Engineer: What is the target?

Analyst: Amidophosphoribosyltransferase from Pasteurellaceae, possibly just one domain of it.

Engineer: Here is its sequence: MFSHFFQFSCVHCKRTIHLGRNGLCSRCQKKVKTFPYCGRCGSPLQHYAMGCGHCLRNEPAWDRIVIIGHYLEPLSSLIHRFKFQKQFWLDRSLSRLLYLAVREARRTHGLPLPQAIIPVPLYHFRQWQRGYNQADLLANWLSRWCDVPNCHHVVKRIKHTHTQRGLTAKDRRYNLKNAFTVNTKKSFPYERVALVDDVITTGSTLAEIAKQLRKLGVKEIQVWGLARA

And here is the starting 82-residue minibinder: SNLSPEEKAEIAISILAKLLGMSEEEFQEELARVLAKASPIEKEVLRNMMFNLVMVYIEEGEENVDEDDVEAVRDYMEDALQ

Co-folded model of the target and the binder:
């Protein structure tokens, strides 16, 4: 009766897939373009390295970065649908790709397992912050698969960012750097953490969060992102 | 898996009915009414929401199914019948 409605299909190409996959068929998963990058800042390199010329000139506030790959098809469409079209069911598929990237970095590049995962909240309307923070959806899956706690309440978005109207580009950049705060009402017992974000651009937001976490005594800060733009 | 399309649908129906607190017969009747009225876009959204629940149930277990996602399916089905 409902066999056509319940066809399990790839979230990207819509080909029928078997049960127990991450929602992305093997063809589309192979199309996800990975690349060698600086394990510190995420800049593309000829070979993976734990530092680069960019890092010497502009040292990141975090210690390690993991990304899935280039912001290109099919990854770019999946992220766009997840982030802007509210297709929340893509959280598992995207998280699985990121988890595999974390496993690869652990196996081949010596990435230590964090003690906690902290999602970086996106700026959205108030109702979306509670149940549909995209980074928290990703962090929940990563928390389960890595067997580490998801500390979803640690980083909060400051709701004053809409006052950027009329500011210069420099002033807007400064205000964006102050868009987040770390919850400091109690002790933070973790020395090694991973920040989870969707698309990493300049890293200004992550740098500000990392600086606040270091003031709490955090010694190693990893950044886990879907892509670097 | 060597499951037929019909067997896959039976598994999905069994899981979804359980999650929604309905008998399989009640769920099938409700789903049939929803699909008779739903637009192509509404059908696609509902299909993806239901697949998410089924896949989580199978791969992660029932205790890892988010009750908010179950409620979203319930609300979407009710809205589609309006």
């Amino acid at each position: 009766m409902f066999s056509h409605f319940f066809q399990f299909s790839c979230v990207h190409c819509k080909r029928t897939i078997h049960l127990g996959r991450n929602g992305l068929c093997s063809r589309c998963q192979k199309k996800v373009k990975t690349f060698p990058y600086c394990g510190r800042c995420g800049s593309p390199l000829q070979h993976y390295a734990m530092g680069c010329g960019h890092c010497l000139r502009n040292e990141p506030a975090w210690d390690r970065i993991v990304i899935i790959g280039h912001y290109l098809e099919p990854l770019s469409s999946l992220i766009h649908r997840f982030k802007f079209q509210k297709q929340f069911w893509l959280d598992r598929s995207l998280s699985r790709l990121l988890y595999l990237a974390v496993r690869e970095a652990r196996r081949t590049h010596g990435l230590p397992l964090p003690q906690a995962i902290i999602p970086v909240p996106l700026y959205h309307f108030r109702q979306w912050q509670r149940g549909y923070n995209q980074a928290d959806l990703l962090a929940n899956w990563l928390s389960r698969w890595c067997d580490v706690p998801n500390c979803h309440h640690v980083v909060k978005r400051i709701k004053h960012t809409h006052t950027q109207r009329g500011l210069t580009a420099k002033d807007r950049r400064y205000n964006l750097k102050n868009a987040f705060t770390v919850n400091t009402k109690k002790s933070f017992p973790y020395e090694r953490v991973a920040l989870v974000d969707d698309v990493i651009t300049t890293g200004s937001t992550l740098a500000e969060i990392a600086k606040q976490l270091r003031k709490l005594g955090v010694k190693e800060i990893q950044v886990w992102g879907l892509a670097r733009a | 898996s060597n499951l037929s399309p019909e067997e896959k649908a039976e598994i999905a129906i069994s899981i979804l009915a359980k999650l929604l607190g309905m008998s399989e017969e009640e769920f099938q009747e409700e789903l049939a009414r929803v699909l008779a009225k739903a637009s192509p876009i509404e059908k696609e959204v509902l299909r993806n929401m239901m697949f998410n629940l089924v896949m989580v149930y199978i791969e992660e277990g029932e205790e890892n199914v988010d009750e908010d996602d179950v409620e979203a399916v319930r609300d979407y089905m009710e809205d589609a019948l309006q």

Where is the site?

Analyst: It spans the target's N-terminal loops, including F2, F5, F6, F8 and L19, and a helical surface bearing F88, W89, R92, W141, R144 and W145. The binder's first two helices face the N-terminal stretch, while its third reaches both regions. All structures and effects of substitutions here are inferred from computed predictions, not measured.

Engineer: Does A12→E in the binder cost us anything in predicted binding?

Analyst: Yes, predicted binding drops. A12, in the first helix, rests against the target's F6, and with glutamate the model finds no reliable placement for the binder. A charge is probably unwelcome beside that aromatic ring. The starting design remains the running best.

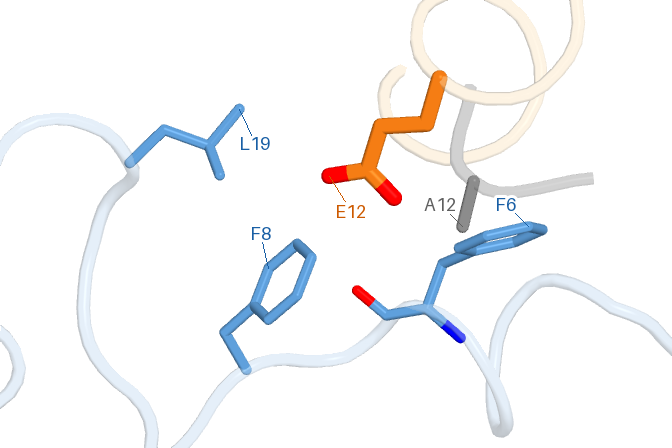
A12→E near the target's F6, F8 and L19, with the old side chain in gray, the new one in orange and target residues in blue. Only one of the repeated predictions is pictured each time, with dashes for its possible hydrogen bonds; the discussion ignores those that don't recur across predictions.

Engineer: Could K43→V cost the binder some of its grip?

Analyst: Yes, the predicted grip loosens, and the binding position becomes uncertain. K43, in the third helix, only grazes the target's F5, so contacts don't explain this. Valine's poor fit in helices may contribute.

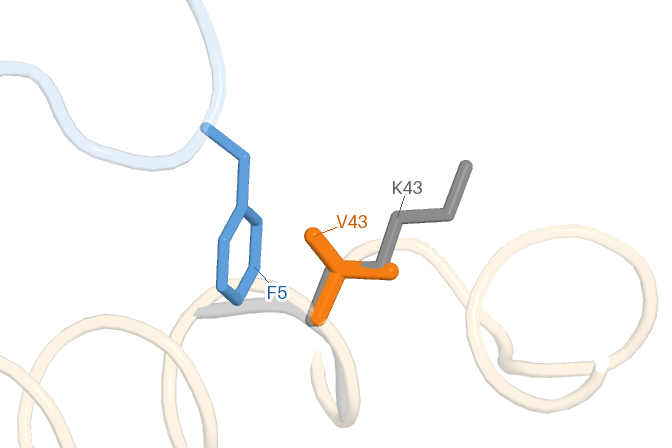
K43→V, overlaid on the earlier pose, with the target's F5.

Engineer: Can the L31→F/L46→F/E59→D variant out-bind the running best?

Analyst: No, it is predicted to fall short, with no dependable pose. L31 in the second helix touches the target's F2, F5 and F6, and L46 in the third meets F5. E59, further along, forms a salt bridge with the target's R92 and a hydrogen bond to the backbone of R21. Larger rings could crowd the phenylalanines, or the shorter acid could miss its partners; these effects can't be separated.

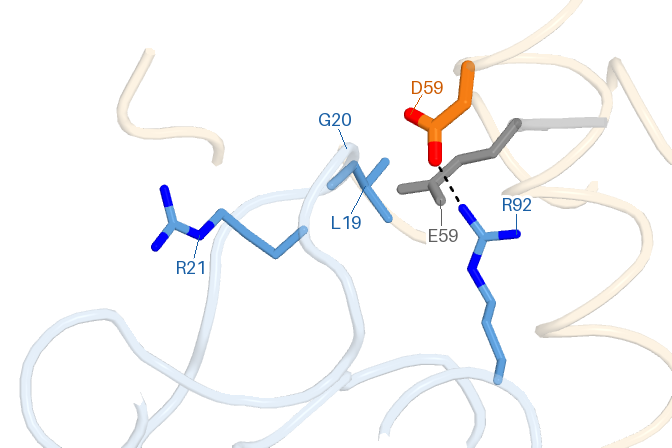
E59→D with the target's L19, G20, R21 and R92.

Engineer: Does A12→Y/Q28→K/N64→G cost us anything?

Analyst: No, predicted binding holds about level, though the pose shifts. Y12 reaches the target's F8 and L19 as well as F6. K28 keeps glutamine's contact with F2, and G64, in a loop, hydrogen-bonds to the target's R144 through its backbone. Other contacts come and go. Position 12 can evidently hold a ring here, suggesting that glutamate's problem is charge more than size. The running best is unchanged.

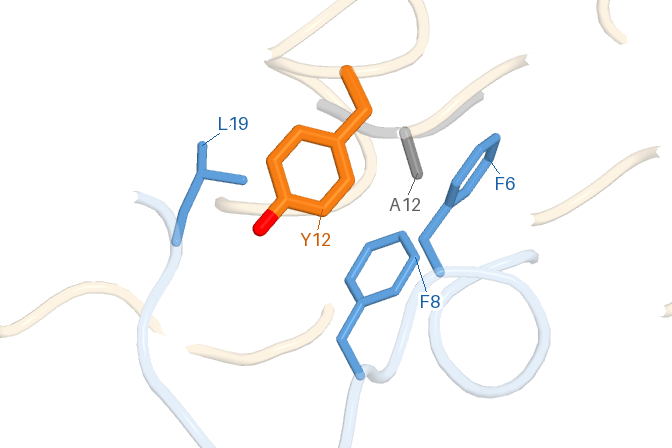
A12→Y with the target's F6, F8 and L19.

Engineer: Could L46→W/N52→E/E59→Q weaken the grip?

Analyst: Yes, the modelled grip weakens, and no convincing complex forms. Tryptophan adds bulk where L46 meets the target's F5, glutamate adds charge where N52 meets the target's W89, and Q59 lacks the charge to pair with R92. Any of these could be responsible.

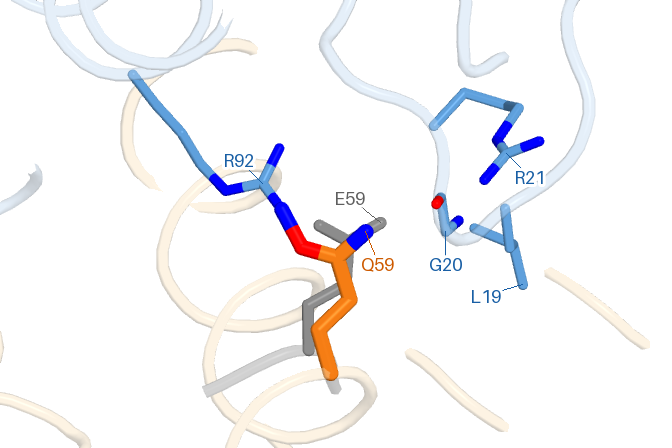
E59→Q with the target's L19, G20, R21 and R92.

Engineer: Can the L16→I variant out-bind the running best?

Analyst: No, the prediction is roughly a tie. L16, in the first helix, touches the target's F6, whereas isoleucine makes no lasting contact. The binder's M49 and N52 also slip off W89. These contacts seem dispensable here, but the substitution isn't kept.

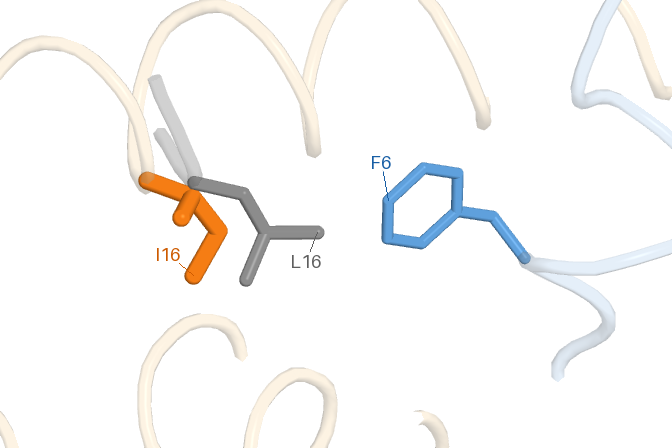
L16→I with the target's F6.

Engineer: Is there a binding cost to L3→K/E6→Q/L46→R?

Analyst: Yes, predicted binding falls, and the binder has no settled position. Its L3, in the opening loop, and E6, in the first helix, merely brush the target's L19 and S3. A charged arginine replacing L46 against F5 is the likeliest culprit, though it isn't isolated.

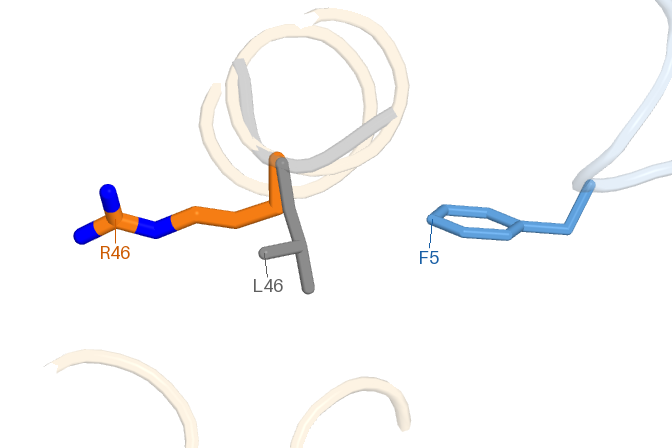
L46→R, overlaid on the earlier pose, with the target's F5.

Engineer: Could E44→W cost the binder some grip?

Analyst: Yes, the predicted grip loosens, leaving no trustworthy pose. E44, early in the third helix, forms a salt bridge with the target's K14. Tryptophan can't form that pair and is much bulkier, so either the lost charge or crowding may matter.

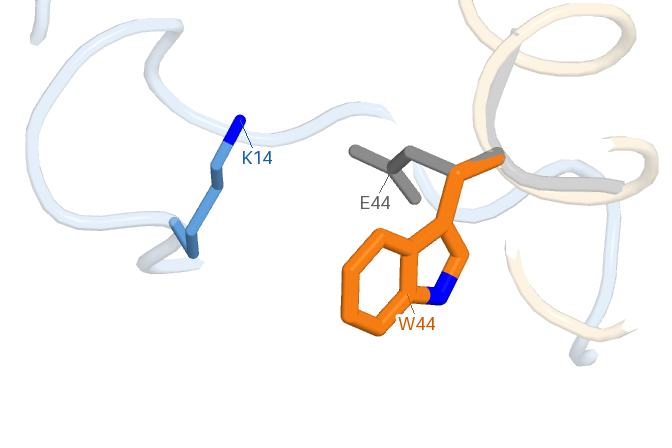
E44→W, overlaid on the earlier pose, with the target's K14.

Engineer: Can the N52→Y variant out-bind the running best?

Analyst: Yes, by a wide predicted margin. Midway along the third helix, N52 touches only the target's W89. Tyrosine lies against F88, W89 and D91, and hydrogen-bonds to D91. A ring with a polar tip plausibly suits this mix of aromatic and acidic neighbours. The binder's F51 also gains the target's I17, and its D69 gains F88, although K8 leaves F8. This becomes the running best.

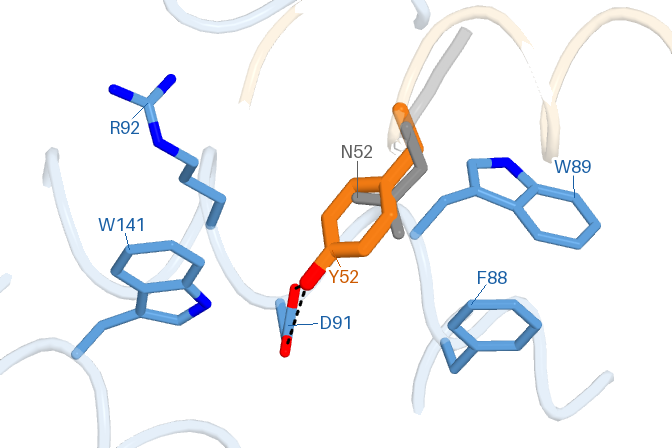
N52→Y with the target's F88, W89, D91, R92 and W141.

Engineer: Does E59→R cost us anything?

Analyst: Yes, predicted binding falls sharply, and the model can't place the binder reliably. E59 lies against the target's G20 and R21, bonding to the R21 backbone and pairing with R92. Reversing its charge probably turns attraction into repulsion among these arginines.

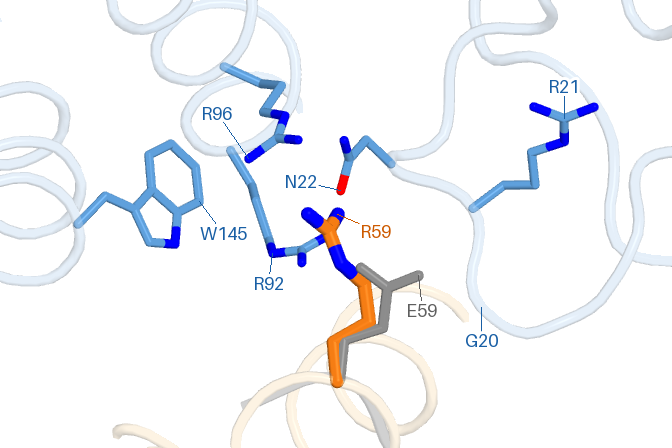
E59→R, overlaid on the earlier pose, with the target's G20, R21, R92 and R96.

Engineer: Could F27→Y loosen the grip?

Analyst: No, the predicted grip stays much as before. In the second helix, F27 only skims the target's F6 in the running best. Tyrosine settles against it, but the binder's M50 loses its own contact with F6. The exchange looks even, and F27 stays.

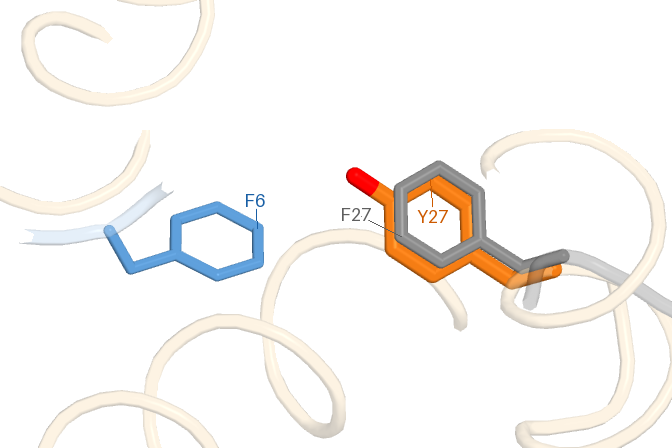
F27→Y with the target's F6.

Engineer: Can the Y52→K variant out-bind the running best?

Analyst: No, it falls short in the prediction. Lysine still touches the target's W89 and forms a salt bridge with D91, but gives up F88. The binder's M49 also leaves W89, and its D69 leaves F88. The charge pair apparently doesn't make up for the lost packing.

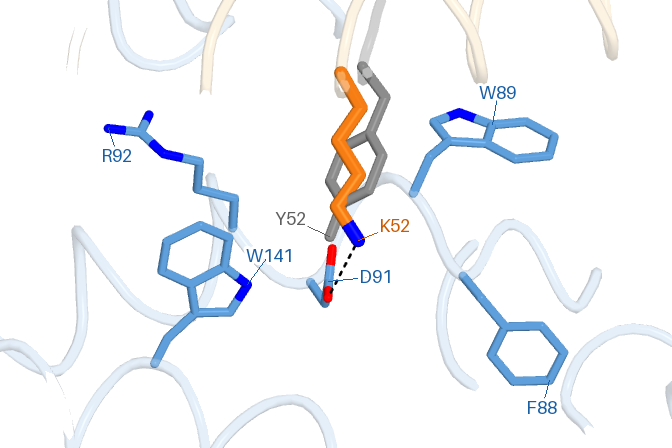
Y52→K with the target's F88, W89, D91, R92 and W141.

Engineer: Does R47→N/F51→Y/Y52→D cost us binding?

Analyst: Yes, the predicted loss is large, with no credible pose. All three sit in the third helix. Asparagine shortens the side chain that meets the target's F5, Y51 adds a hydroxyl where phenylalanine meets F8 and I17, and D52 brings an acid toward the target's D91. Repulsion there is plausible, but the blame can't be assigned.

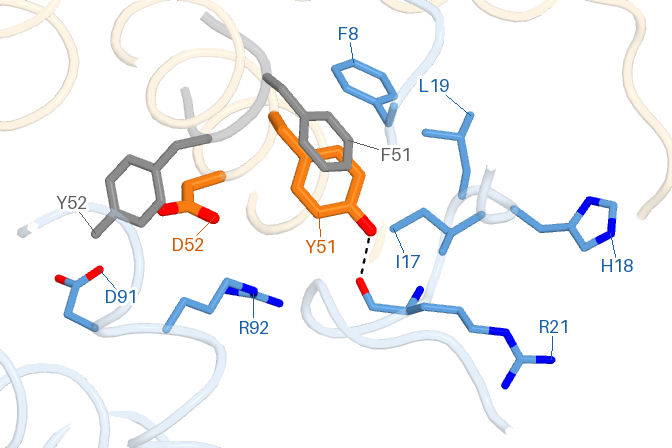
F51→Y/Y52→D with the target's F8, I17, D91 and R92.

Engineer: Could N48→Y/F51→M/Y76→I cost the binder some grip?

Analyst: Yes, the modelled grip loosens greatly, and the pose shifts. N48 touches the target's W89, while Y48 adds F88 and D91, with a hydrogen bond to D91. M51 keeps F8 but trades I17 for F6. In the fourth helix, I76 meets the target's W128, where tyrosine has no regular partner. Elsewhere, the binder's A9 leaves F6, L31 leaves F5, and E44 loses its salt bridge. The contacts don't explain so large a drop, and they show that a tyrosine bonded to D91 guarantees nothing.

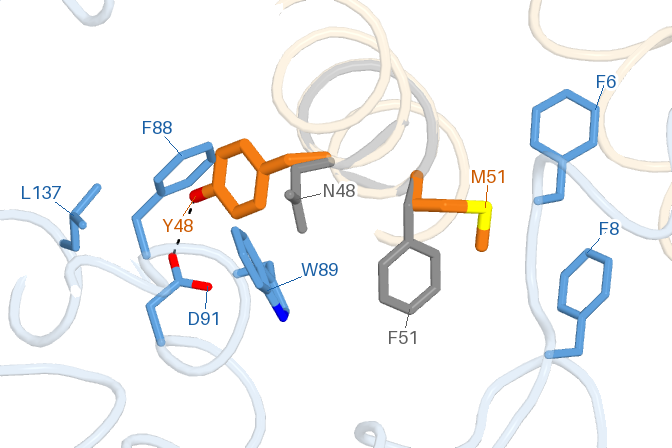
F51→M/N48→Y, with the old binder overlaid on the new pose, beside the target's F6, F8, F88, W89 and D91.

Engineer: Can the A9→E/V56→E/Y76→F variant out-bind the running best?

Analyst: No, it is predicted to fall far short, and its placement is unresolved. A9, in the first helix, sits against the target's S3 and F6, and V56, in the third, against W141. Charges at these nonpolar contacts seem likelier causes than the change at Y76, which has no stable target contact, but none is tested alone.

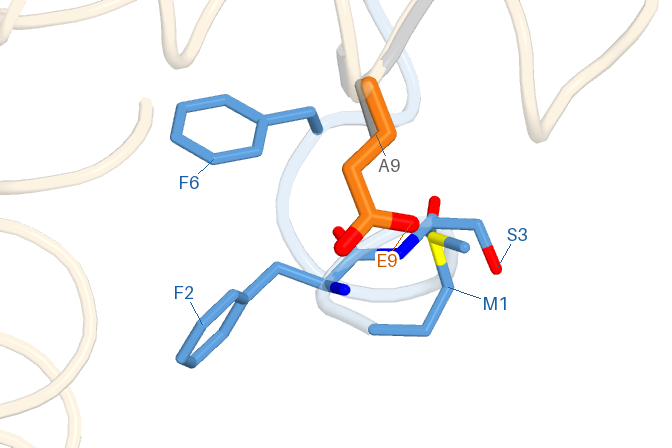
A9→E, overlaid on the earlier pose, with the target's M1, F2, S3 and F6.

Engineer: Does Y52→F/E59→L/Y76→F cost us anything?

Analyst: Yes, predicted binding drops steeply, and no reliable complex emerges. F52 lacks the hydroxyl that bonds to the target's D91, and L59 can neither pair with R92 nor offer a side-chain hydrogen bond to R21. Position 76 again loses its hydroxyl. The result fits a preference for E59, but can't tell us what Y52's hydroxyl is worth.

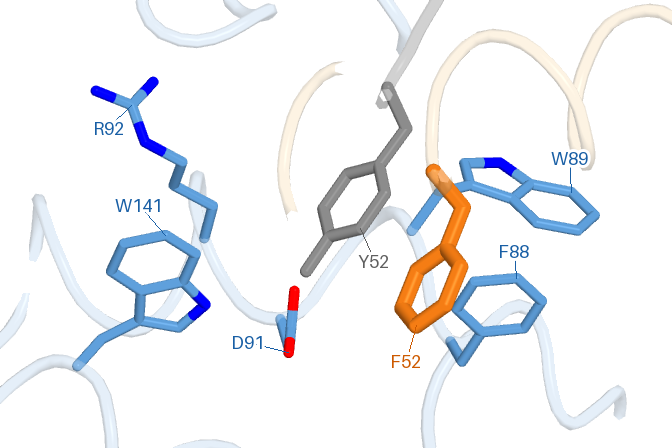
Y52→F, overlaid on the earlier pose, with the target's F88, W89, D91, R92 and W141.

Engineer: Could I58→M/E60→S/N64→S weaken the grip?

Analyst: Yes, the predicted grip is much weaker. Near the end of the third helix, M58 loses isoleucine's contact with the target's L19. E60 pairs with the target's R92, rests on W141 and hydrogen-bonds to W145, whereas serine scarcely reaches W141 and R144. S64 loses the hydrogen bond to R144, and the binder's E59 lets go of G20 and the R21 backbone. Together, the substitutions seem to unfasten this end of the interface.

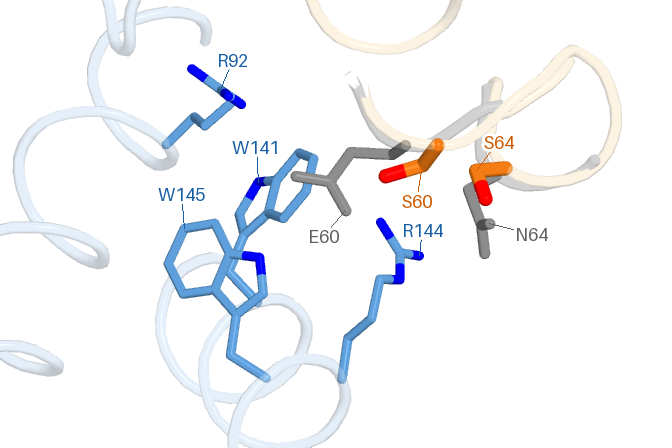
E60→S/N64→S with the target's R92, W141, R144 and W145.

Engineer: Can the F51→V/Y52→T/D66→N variant out-bind the running best?

Analyst: Yes, the predicted gain is large, and it becomes the running best. V51 keeps the target's F8 but releases I17. T52 gives up tyrosine's packing and hydrogen bond, only brushing W89, R92 and W141. Loop position 66 has no persistent contact before or after. Elsewhere, the binder's L3 settles on L19, and its K8 meets F8 and hydrogen-bonds to the I17 backbone. A9 and I13 leave F6, and E44's salt bridge disappears, so that pair isn't essential. Smaller side chains may let the binder seat differently, but no single substitution can take the credit.

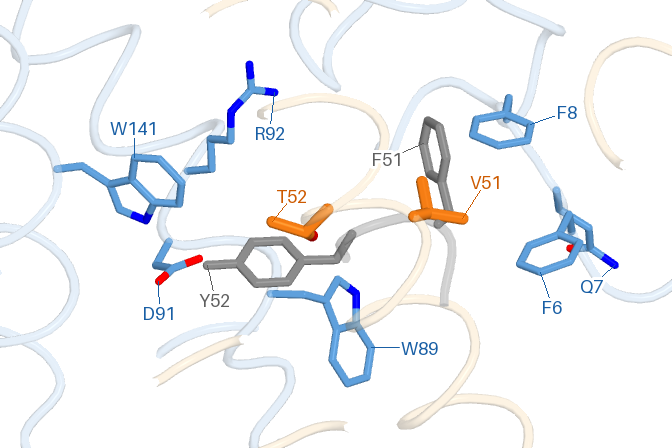
Y52→T/F51→V with the target's F6, F8, W89, D91, R92 and W141.

Engineer: Which design is best overall?

Analyst: That one, which differs from the start by F51→V/N52→T/D66→N. It is predicted to bind far better, with a confidently modelled interface. Its sequence is: SNLSPEEKAEIAISILAKLLGMSEEEFQEELARVLAKASPIEKEVLRNMMVTLVMVYIEEGEENVNEDDVEAVRDYMEDALQ

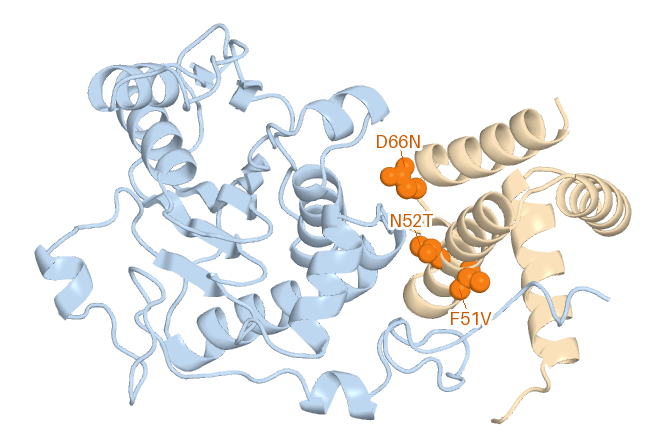
The whole final complex, with the target in pale blue, the binder in pale orange and side chains that differ from the start as orange spheres.

Engineer: What does this target want from a binder?

Analyst: The predictions favor nonpolar side chains around the target's F2, F5, F6 and F8, supplied by the binder's A12, I13, L31, L35, L46, M50, V51 and V54. The binder's L3, I11, M55 and I58 cover L19, while V45, N48 and M49 meet the F88 and W89 patch, and V56 meets W141.

At the basic end, they favor glutamates at binder positions 59 and 60, which pair with the target's R92 and R96 in the final design, with N64 hydrogen-bonding to R144. Position 52 depends on context: tyrosine does well beside F51, and threonine does better still together with V51 and N66.

They disfavor glutamate at 12, valine at 43, tryptophan at 44, lysine in place of Y52 and, strongly, arginine at 59. Bulk or charge at 46, acids at 9 or 56, and serines at 60 and 64 also look best avoided, although that evidence comes only from combined substitutions.